The target is mouse dynein regulatory complex protein 8: MAEERDAEGTEALIAELHKKIKDAFEVFDHESNNTVDVREIGTIIRSLGCCPTEGELHDFIAEIEEEEPTGYIRFEKFIPVMTRALVERRYRPAAEDILLRAFEVLDPAKRGFLTKDELVKYMTEEGEPFSQEEMEEMLSAAIDPESNTINYRDYITMMVVDEN

The starting design is a 76-residue minibinder: DRRERRAQRRAQREARAGSMTEREIALALLADQAYAFQDRPIVAVLQNPSVTEDERARLREAYREGRPEWLPYLNR

Backbone model:
Amino acid sequence: MAEERDAEGTEALIAELHKKIKDAFEVFDHESNNTVDVREIGTIIRSLGCCPTEGELHDFIAEIEEEEPTGYIRFEKFIPVMTRALVERRYRPAAEDILLRAFEVLDPAKRGFLTKDELVKYMTEEGEPFSQEEMEEMLSAAIDPESNTINYRDYITMMVVDEN
Amino acid sequence: DRRERRAQRRAQREARAGSMTEREIALALLADQAYAFQDRPIVAVLQNPSVTEDERARLREAYREGRPEWLPYLNR
Repeated sequence: MAEERDAEGTEALIAELHKKIKDAFEVFDHESNNTVDVREIGTIIRSLGCCPTEGELHDFIAEIEEEEPTGYIRFEKFIPVMTRALVERRYRPAAEDILLRAFEVLDPAKRGFLTKDELVKYMTEEGEPFSQEEMEEMLSAAIDPESNTINYRDYITMMVVDEN
Repeated sequence: DRRERRAQRRAQREARAGSMTEREIALALLADQAYAFQDRPIVAVLQNPSVTEDERARLREAYREGRPEWLPYLNR
């Protein structure tokens, strides 16, 4: 009875994951034939809450490609590998404290926020500059419209919340 | 397109890995996390039942090309 209930609970979890995986995959199945361009796999994986490195992504793709790659990935190859990755929590995002320390490097006074102008300046002018479009995407999630600032503890919480 | 830009940026970062300042490392980490986080909402936008099929096709294309047309739909 207890083992049967655990198996039923596990099966319900797997079914829920399969639905989420299928729904994400179908967004990029332009030909409606249960395939996606291999270049979309990274976006699909990230949309499910994962943060793989480029090496991890390369290895993932190698596991799901046909023996003779076509440039497209079939759903039936994708779903078992993606399900396992989610169950095993293989590609977890950066820890909240690591993200907080990164923001505090940008905010040495430790005010707990960056202004919109500060974030835009840092992301577009320093390091690896964001394009205008990339910056608009980031601000749409990060900005508090009432204060016009980024409360970065709130933004970090938003980024690390597991929505499964 | 966004995939090509992301790949180019990562290649440049790898070439510089041993010379990056603490500030540059922080910015790269935040960029990577923002990229991963921003990929979550496009799926939700395209799955929203209030988005018509014509809108869905336009928004998918805008997202693929890096255009901001899809961003207002986050609040719909």

The binder's second helix lies along a largely nonpolar target surface that includes Leu99, Phe103, Phe130 and Met159. Its arginine-rich first helix faces charged target residues, among them Asp37, Arg39, Glu40 and Arg46.

All structures and binding effects here are computed predictions, not experimental findings. Each round makes one or two swaps in the template, the best design so far.

## Round 1

Does swapping arginine 3 to alanine give stronger binding than the starting design has?

Prediction: Yes, binding strengthens, and Ala3 joins the template. In the first helix, Arg3 forms salt bridges with target Asp37 and Glu40 but also lies against target Arg39. Alanine keeps only the Arg39 contact. Removing a positive charge beside another may be worth more than the bridges.

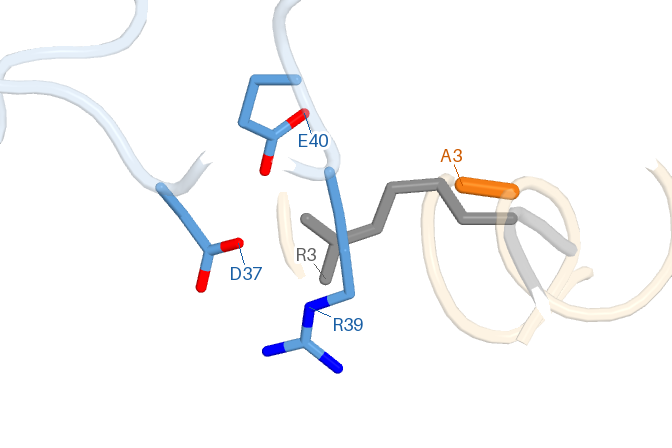
Arginine 3 (gray) to alanine (orange), with target Asp37, Arg39 and Glu40 in blue. Dashes in these pictures mark polar contacts in a single prediction; some don't hold up in repeat predictions, and the text doesn't count them.

## Round 2

Should arginine 6 to lysine be considered a gain-of-binding swap?

Prediction: No, it loses binding, so Arg6 stays. Both side chains put a positive charge near target Arg46, but only arginine rests against target Glu54. Lysine seems to keep the repulsion while giving up a compensating contact.

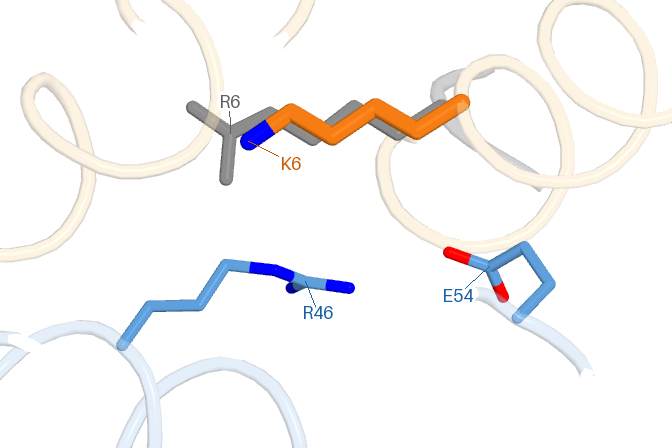
Arginine 6 to lysine, with target Arg46 and Glu54.

## Round 3

If arginine 16 to histidine is the only difference from the template, does binding remain the same?

Prediction: Yes, about the same, and Arg16 stays. Neither residue makes lasting contact with the target from this first-helix position, which probably explains the tolerance.

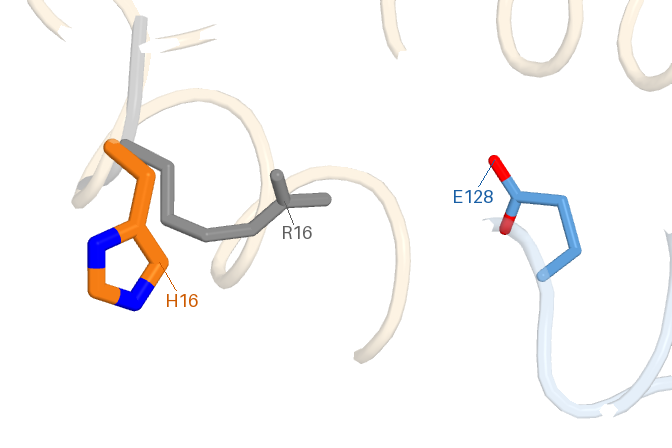
Arginine 16 to histidine, with target Glu128.

## Round 4

Does swapping arginine 64 to tryptophan loosen the binder's grip?

Prediction: Yes, its grip loosens, so Arg64 stays. From the third helix, Arg64 forms salt bridges with target Asp37 and Glu40. Tryptophan still touches target Arg39 but loses both bridges. At this position, pairing with the acids appears to outweigh repulsion from Arg39.

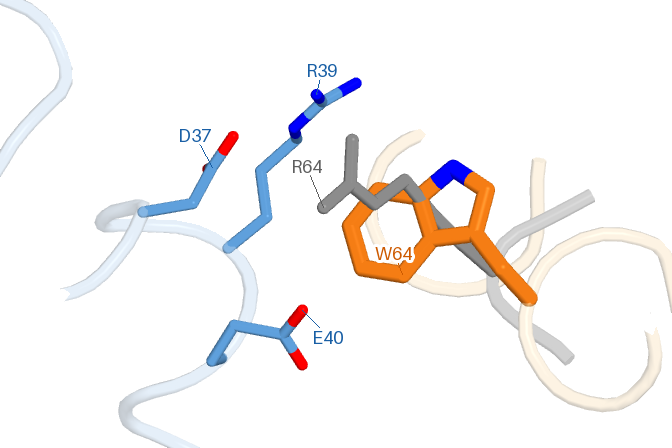
Arginine 64 to tryptophan, with target Asp37, Arg39 and Glu40.

## Round 5

How does glutamate 4 to glutamine alter recognition of the target?

Prediction: Recognition is essentially unchanged, and Glu4 stays. Its salt bridge from the first helix to target Arg39 becomes an uncharged contact, suggesting that the charge pairing adds little.

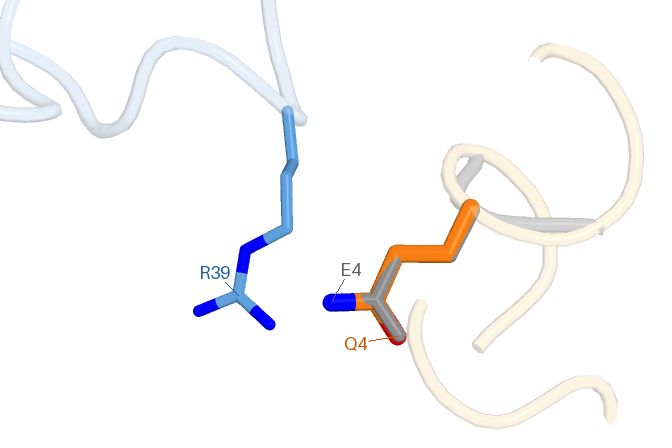
Glutamate 4 to glutamine, with target Arg39.

## Round 6

Does glutamine 33 to tyrosine make a stronger binder than the template, or a weaker one?

Prediction: A weaker one, so Gln33 stays. In the second helix, Gln33 touches target Ala94 and Leu99 and hydrogen-bonds to the Ala94 backbone. Tyrosine keeps all this and adds target Cys51, Pro93 and Met159. These contacts do not explain the loss.

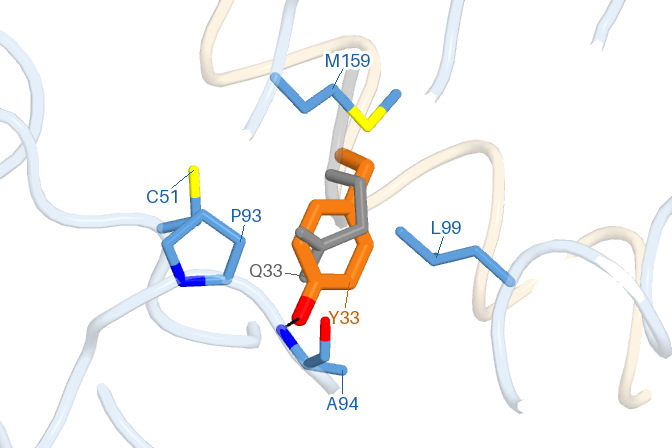
Glutamine 33 to tyrosine, with target Cys51, Pro93, Ala94, Leu99 and Met159.

## Round 7

Do glutamate 24 to aspartate and glutamine 33 to histidine together strengthen binding?

Prediction: No, binding roughly matches the template's, and neither is kept. Glu24 has no steady partner, and Asp24 only grazes target Gly127. His33 retains glutamine's contacts and adds target Cys51 and Pro93, while binder Ala36 loses Cys51 and binder Phe37 loses target Met159. Gains and losses may cancel.

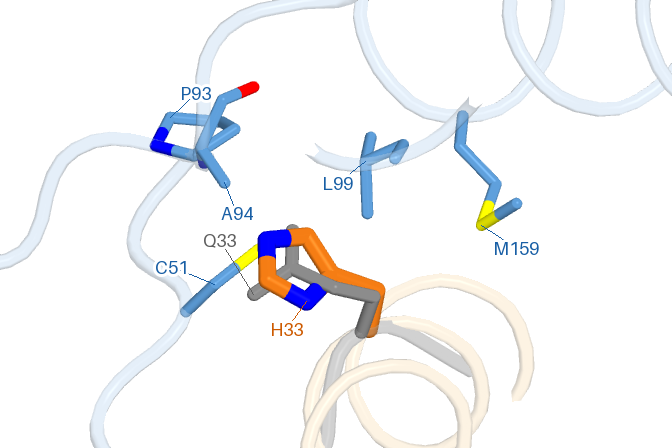
Glutamine 33 to histidine, with target Cys51, Pro93, Ala94, Leu99 and Met159.

## Round 8

Should phenylalanine 37 to leucine with proline 41 to arginine count as a gain-of-binding variant?

Prediction: Yes, the gain is large, and both swaps enter the template. Phe37 touches target Ala141, Met158 and Met159, whereas the smaller Leu37 keeps only Met158. Pro41 has no steady contact, but Arg41 reaches Ala141 and hydrogen-bonds to target Ser140. Leucine may fit better, or removing proline may relax the second helix; the paired swap cannot assign credit.

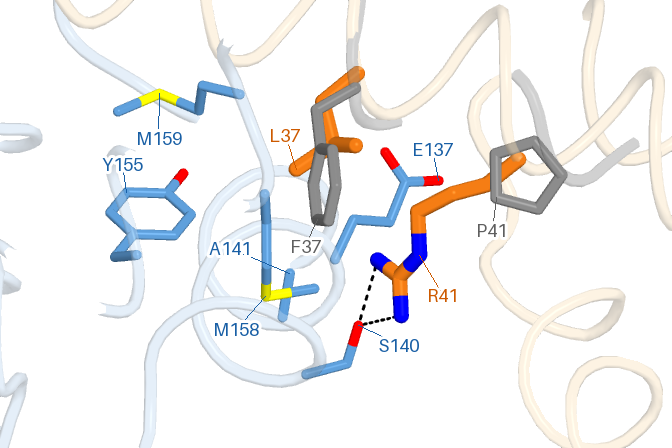
Phenylalanine 37 to leucine and proline 41 to arginine, with target Ser140, Ala141, Met158 and Met159.

## Round 9

If leucine 30 to isoleucine is the only change, does binding remain the same?

Prediction: Yes, about the same, and Leu30 stays. Both isomers sit against target Ala102 and Phe103, so this nonpolar patch seems to accept either branching pattern.

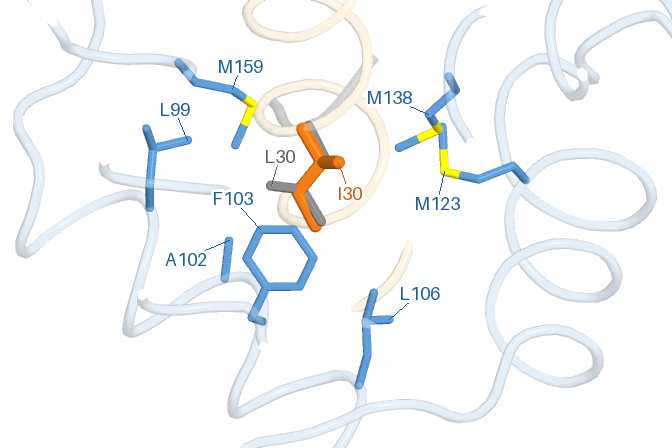
Leucine 30 to isoleucine, with target Ala102, Phe103 and their neighbours.

## Round 10

Does glutamine 33 to histidine, on its own, cost the binder any grip?

Prediction: No, its grip is much the same, and Gln33 stays. In this template, glutamine touches only target Leu99. Histidine adds target Cys51, Pro93, Ala94 and Met159, with a hydrogen bond to the Ala94 backbone. The wider footprint brings no evident benefit.

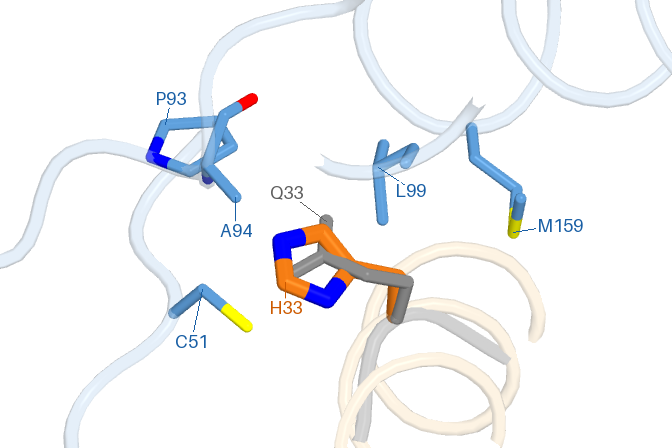
Glutamine 33 to histidine, with target Cys51, Pro93, Ala94, Leu99 and Met159.

## Round 11

How do arginine 41 to histidine and tryptophan 70 to asparagine alter recognition?

Prediction: Recognition worsens, and neither is kept. His41 gives up target Ser140 and Ala141 and merely brushes target Met158. In the fourth helix, Trp70 lies against target Glu137 and hydrogen-bonds to it, while Asn70 holds no contact. Either loss could be responsible.

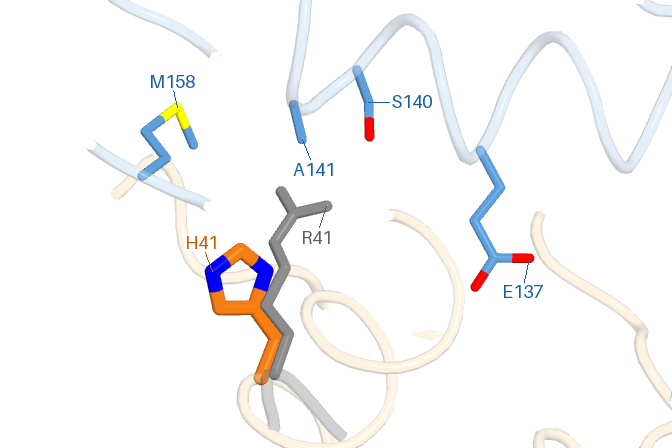
Arginine 41 to histidine, with target Glu137, Ser140, Ala141 and Met158.

## Round 12

Is the alanine 36 to methionine variant a stronger binder or a weaker one?

Prediction: Neither; it binds comparably, and Ala36 stays. Methionine keeps alanine's contact with target Arg46 and extends to target Gly49 and Pro93. There appears to be room beside the second helix, but little reward for filling it.

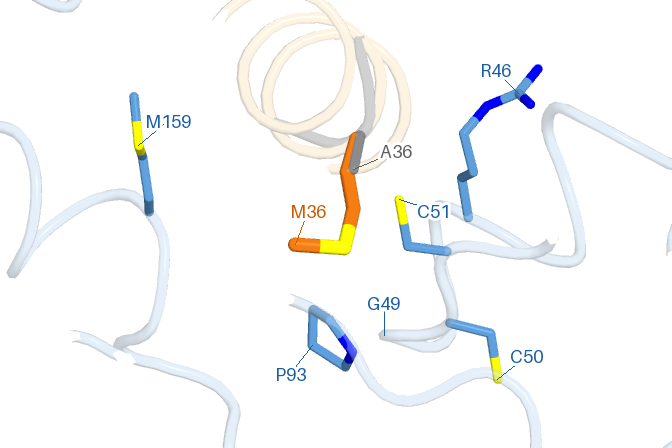
Alanine 36 to methionine, with target Arg46, Gly49 and Pro93.

## Round 13

Does glutamate 22 to asparagine bring about stronger binding?

Prediction: No, binding about matches the template's, and Glu22 stays. Early in the second helix, Glu22 leans on target Val105, which the shorter asparagine scarcely reaches. That contact probably contributes little.

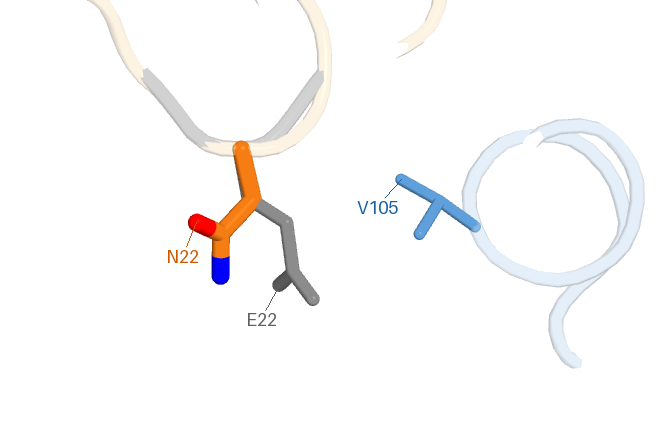
Glutamate 22 to asparagine, with target Val105.

## Round 14

Should arginine 41 to leucine be considered a gain-of-binding swap?

Prediction: No, it is roughly neutral, and Arg41 stays. Leucine loses the hydrogen bond to target Ser140 and the contact with target Ala141, so both seem dispensable. By inference, round 8's gain owes more to Leu37 or to removing proline. Round 11's loss may come from replacing Trp70, though a penalty from histidine remains possible.

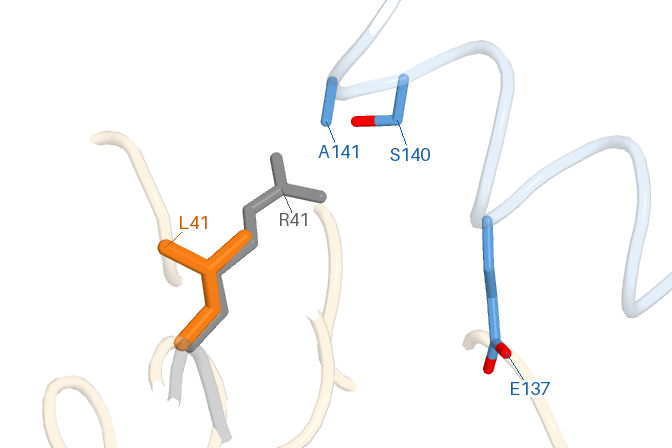
Arginine 41 to leucine, with target Glu137, Ser140 and Ala141.

## Round 15

If arginine 10 to glycine is the only difference, does binding remain the same?

Prediction: No, it increases, and Gly10 joins the template. From the first helix, Arg10 forms a salt bridge with target Glu54, touches target Thr53 and hydrogen-bonds to the backbone of target Pro52, but it sits near target Arg46. Glycine only skims Glu54, and binder Tyr35 now settles against Arg46. Relief of charge repulsion plausibly outweighs the lost contacts.

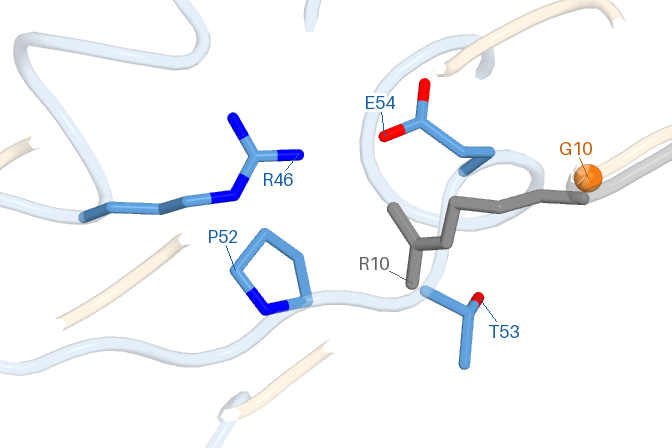
Arginine 10 to glycine, with target Arg46, Pro52, Thr53 and Glu54.

## Round 16

With aspartate 39 to alanine and arginine 41 to phenylalanine, does the binder lose grip?

Prediction: No, its grip holds about level, and neither is kept. Ala39 still touches target Thr43 and Arg46 but lacks aspartate's salt bridge to Arg46. Phe41 trades target Ser140 and Ala141 for Met158. The effects may each be small or may offset one another.

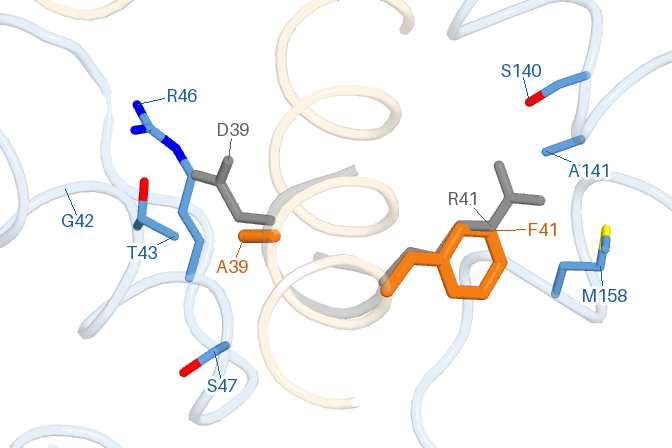
Aspartate 39 to alanine and arginine 41 to phenylalanine, with target Thr43, Arg46, Ser140, Ala141 and Met158.

## Round 17

How does glutamine 33 to tyrosine alter recognition in the current template?

Prediction: Recognition is about unchanged, and Gln33 stays. Tyrosine keeps target Leu99 and adds Cys51, Pro93 and Met159, while binder Leu30 loses target Ala102. The contrast with round 6 suggests that the surrounding design matters, although the contacts do not show how.

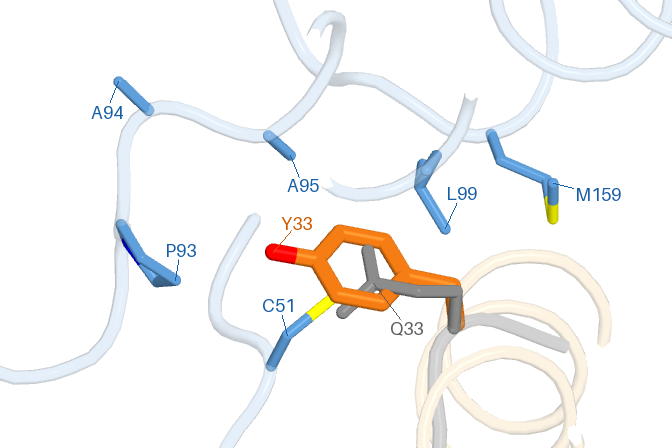
Glutamine 33 to tyrosine, with target Cys51, Pro93, Leu99 and Met159.

## What the predictions favor

The best design carries Ala3, Gly10, Leu37 and Arg41 and is predicted to bind far better than the start.

Its sequence is: DRAERRAQRGAQREARAGSMTEREIALALLADQAYALQDRRIVAVLQNPSVTEDERARLREAYREGRPEWLPYLNR

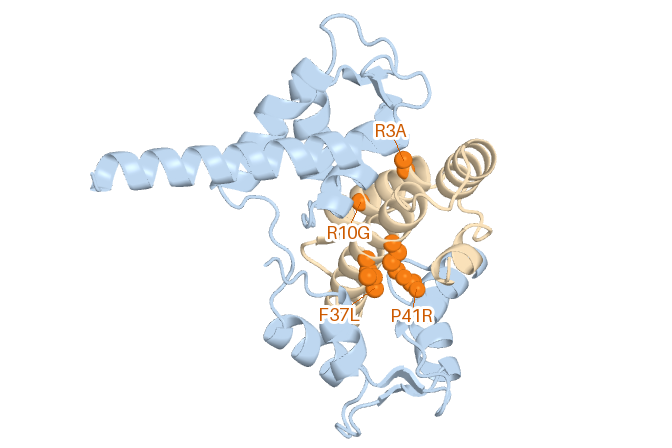
The final complex, with the target pale blue, the binder pale orange and side chains that differ from the start as orange spheres.

The predictions favor a second helix with a nonpolar face: binder Leu27 against target Leu106 and Tyr122, leucine or isoleucine at 30 against target Phe103, and binder Val43 and Leu46 against target Phe28. Of these, only position 30 is tested. The largest predicted gain comes with leucine at 37, against target Met158, together with replacing Pro41, where arginine and leucine serve about equally.

Around this core, the predictions favor keeping binder Arg6, Arg64 beside target Asp37 and Glu40, and probably Trp70 on target Glu137. They prefer small, uncharged residues at binder positions 3 and 10, near target Arg39 and Arg46. They give no reward for extra bulk at 33 or 36, and they argue against arginine at 3 or 10 even though it forms salt bridges there.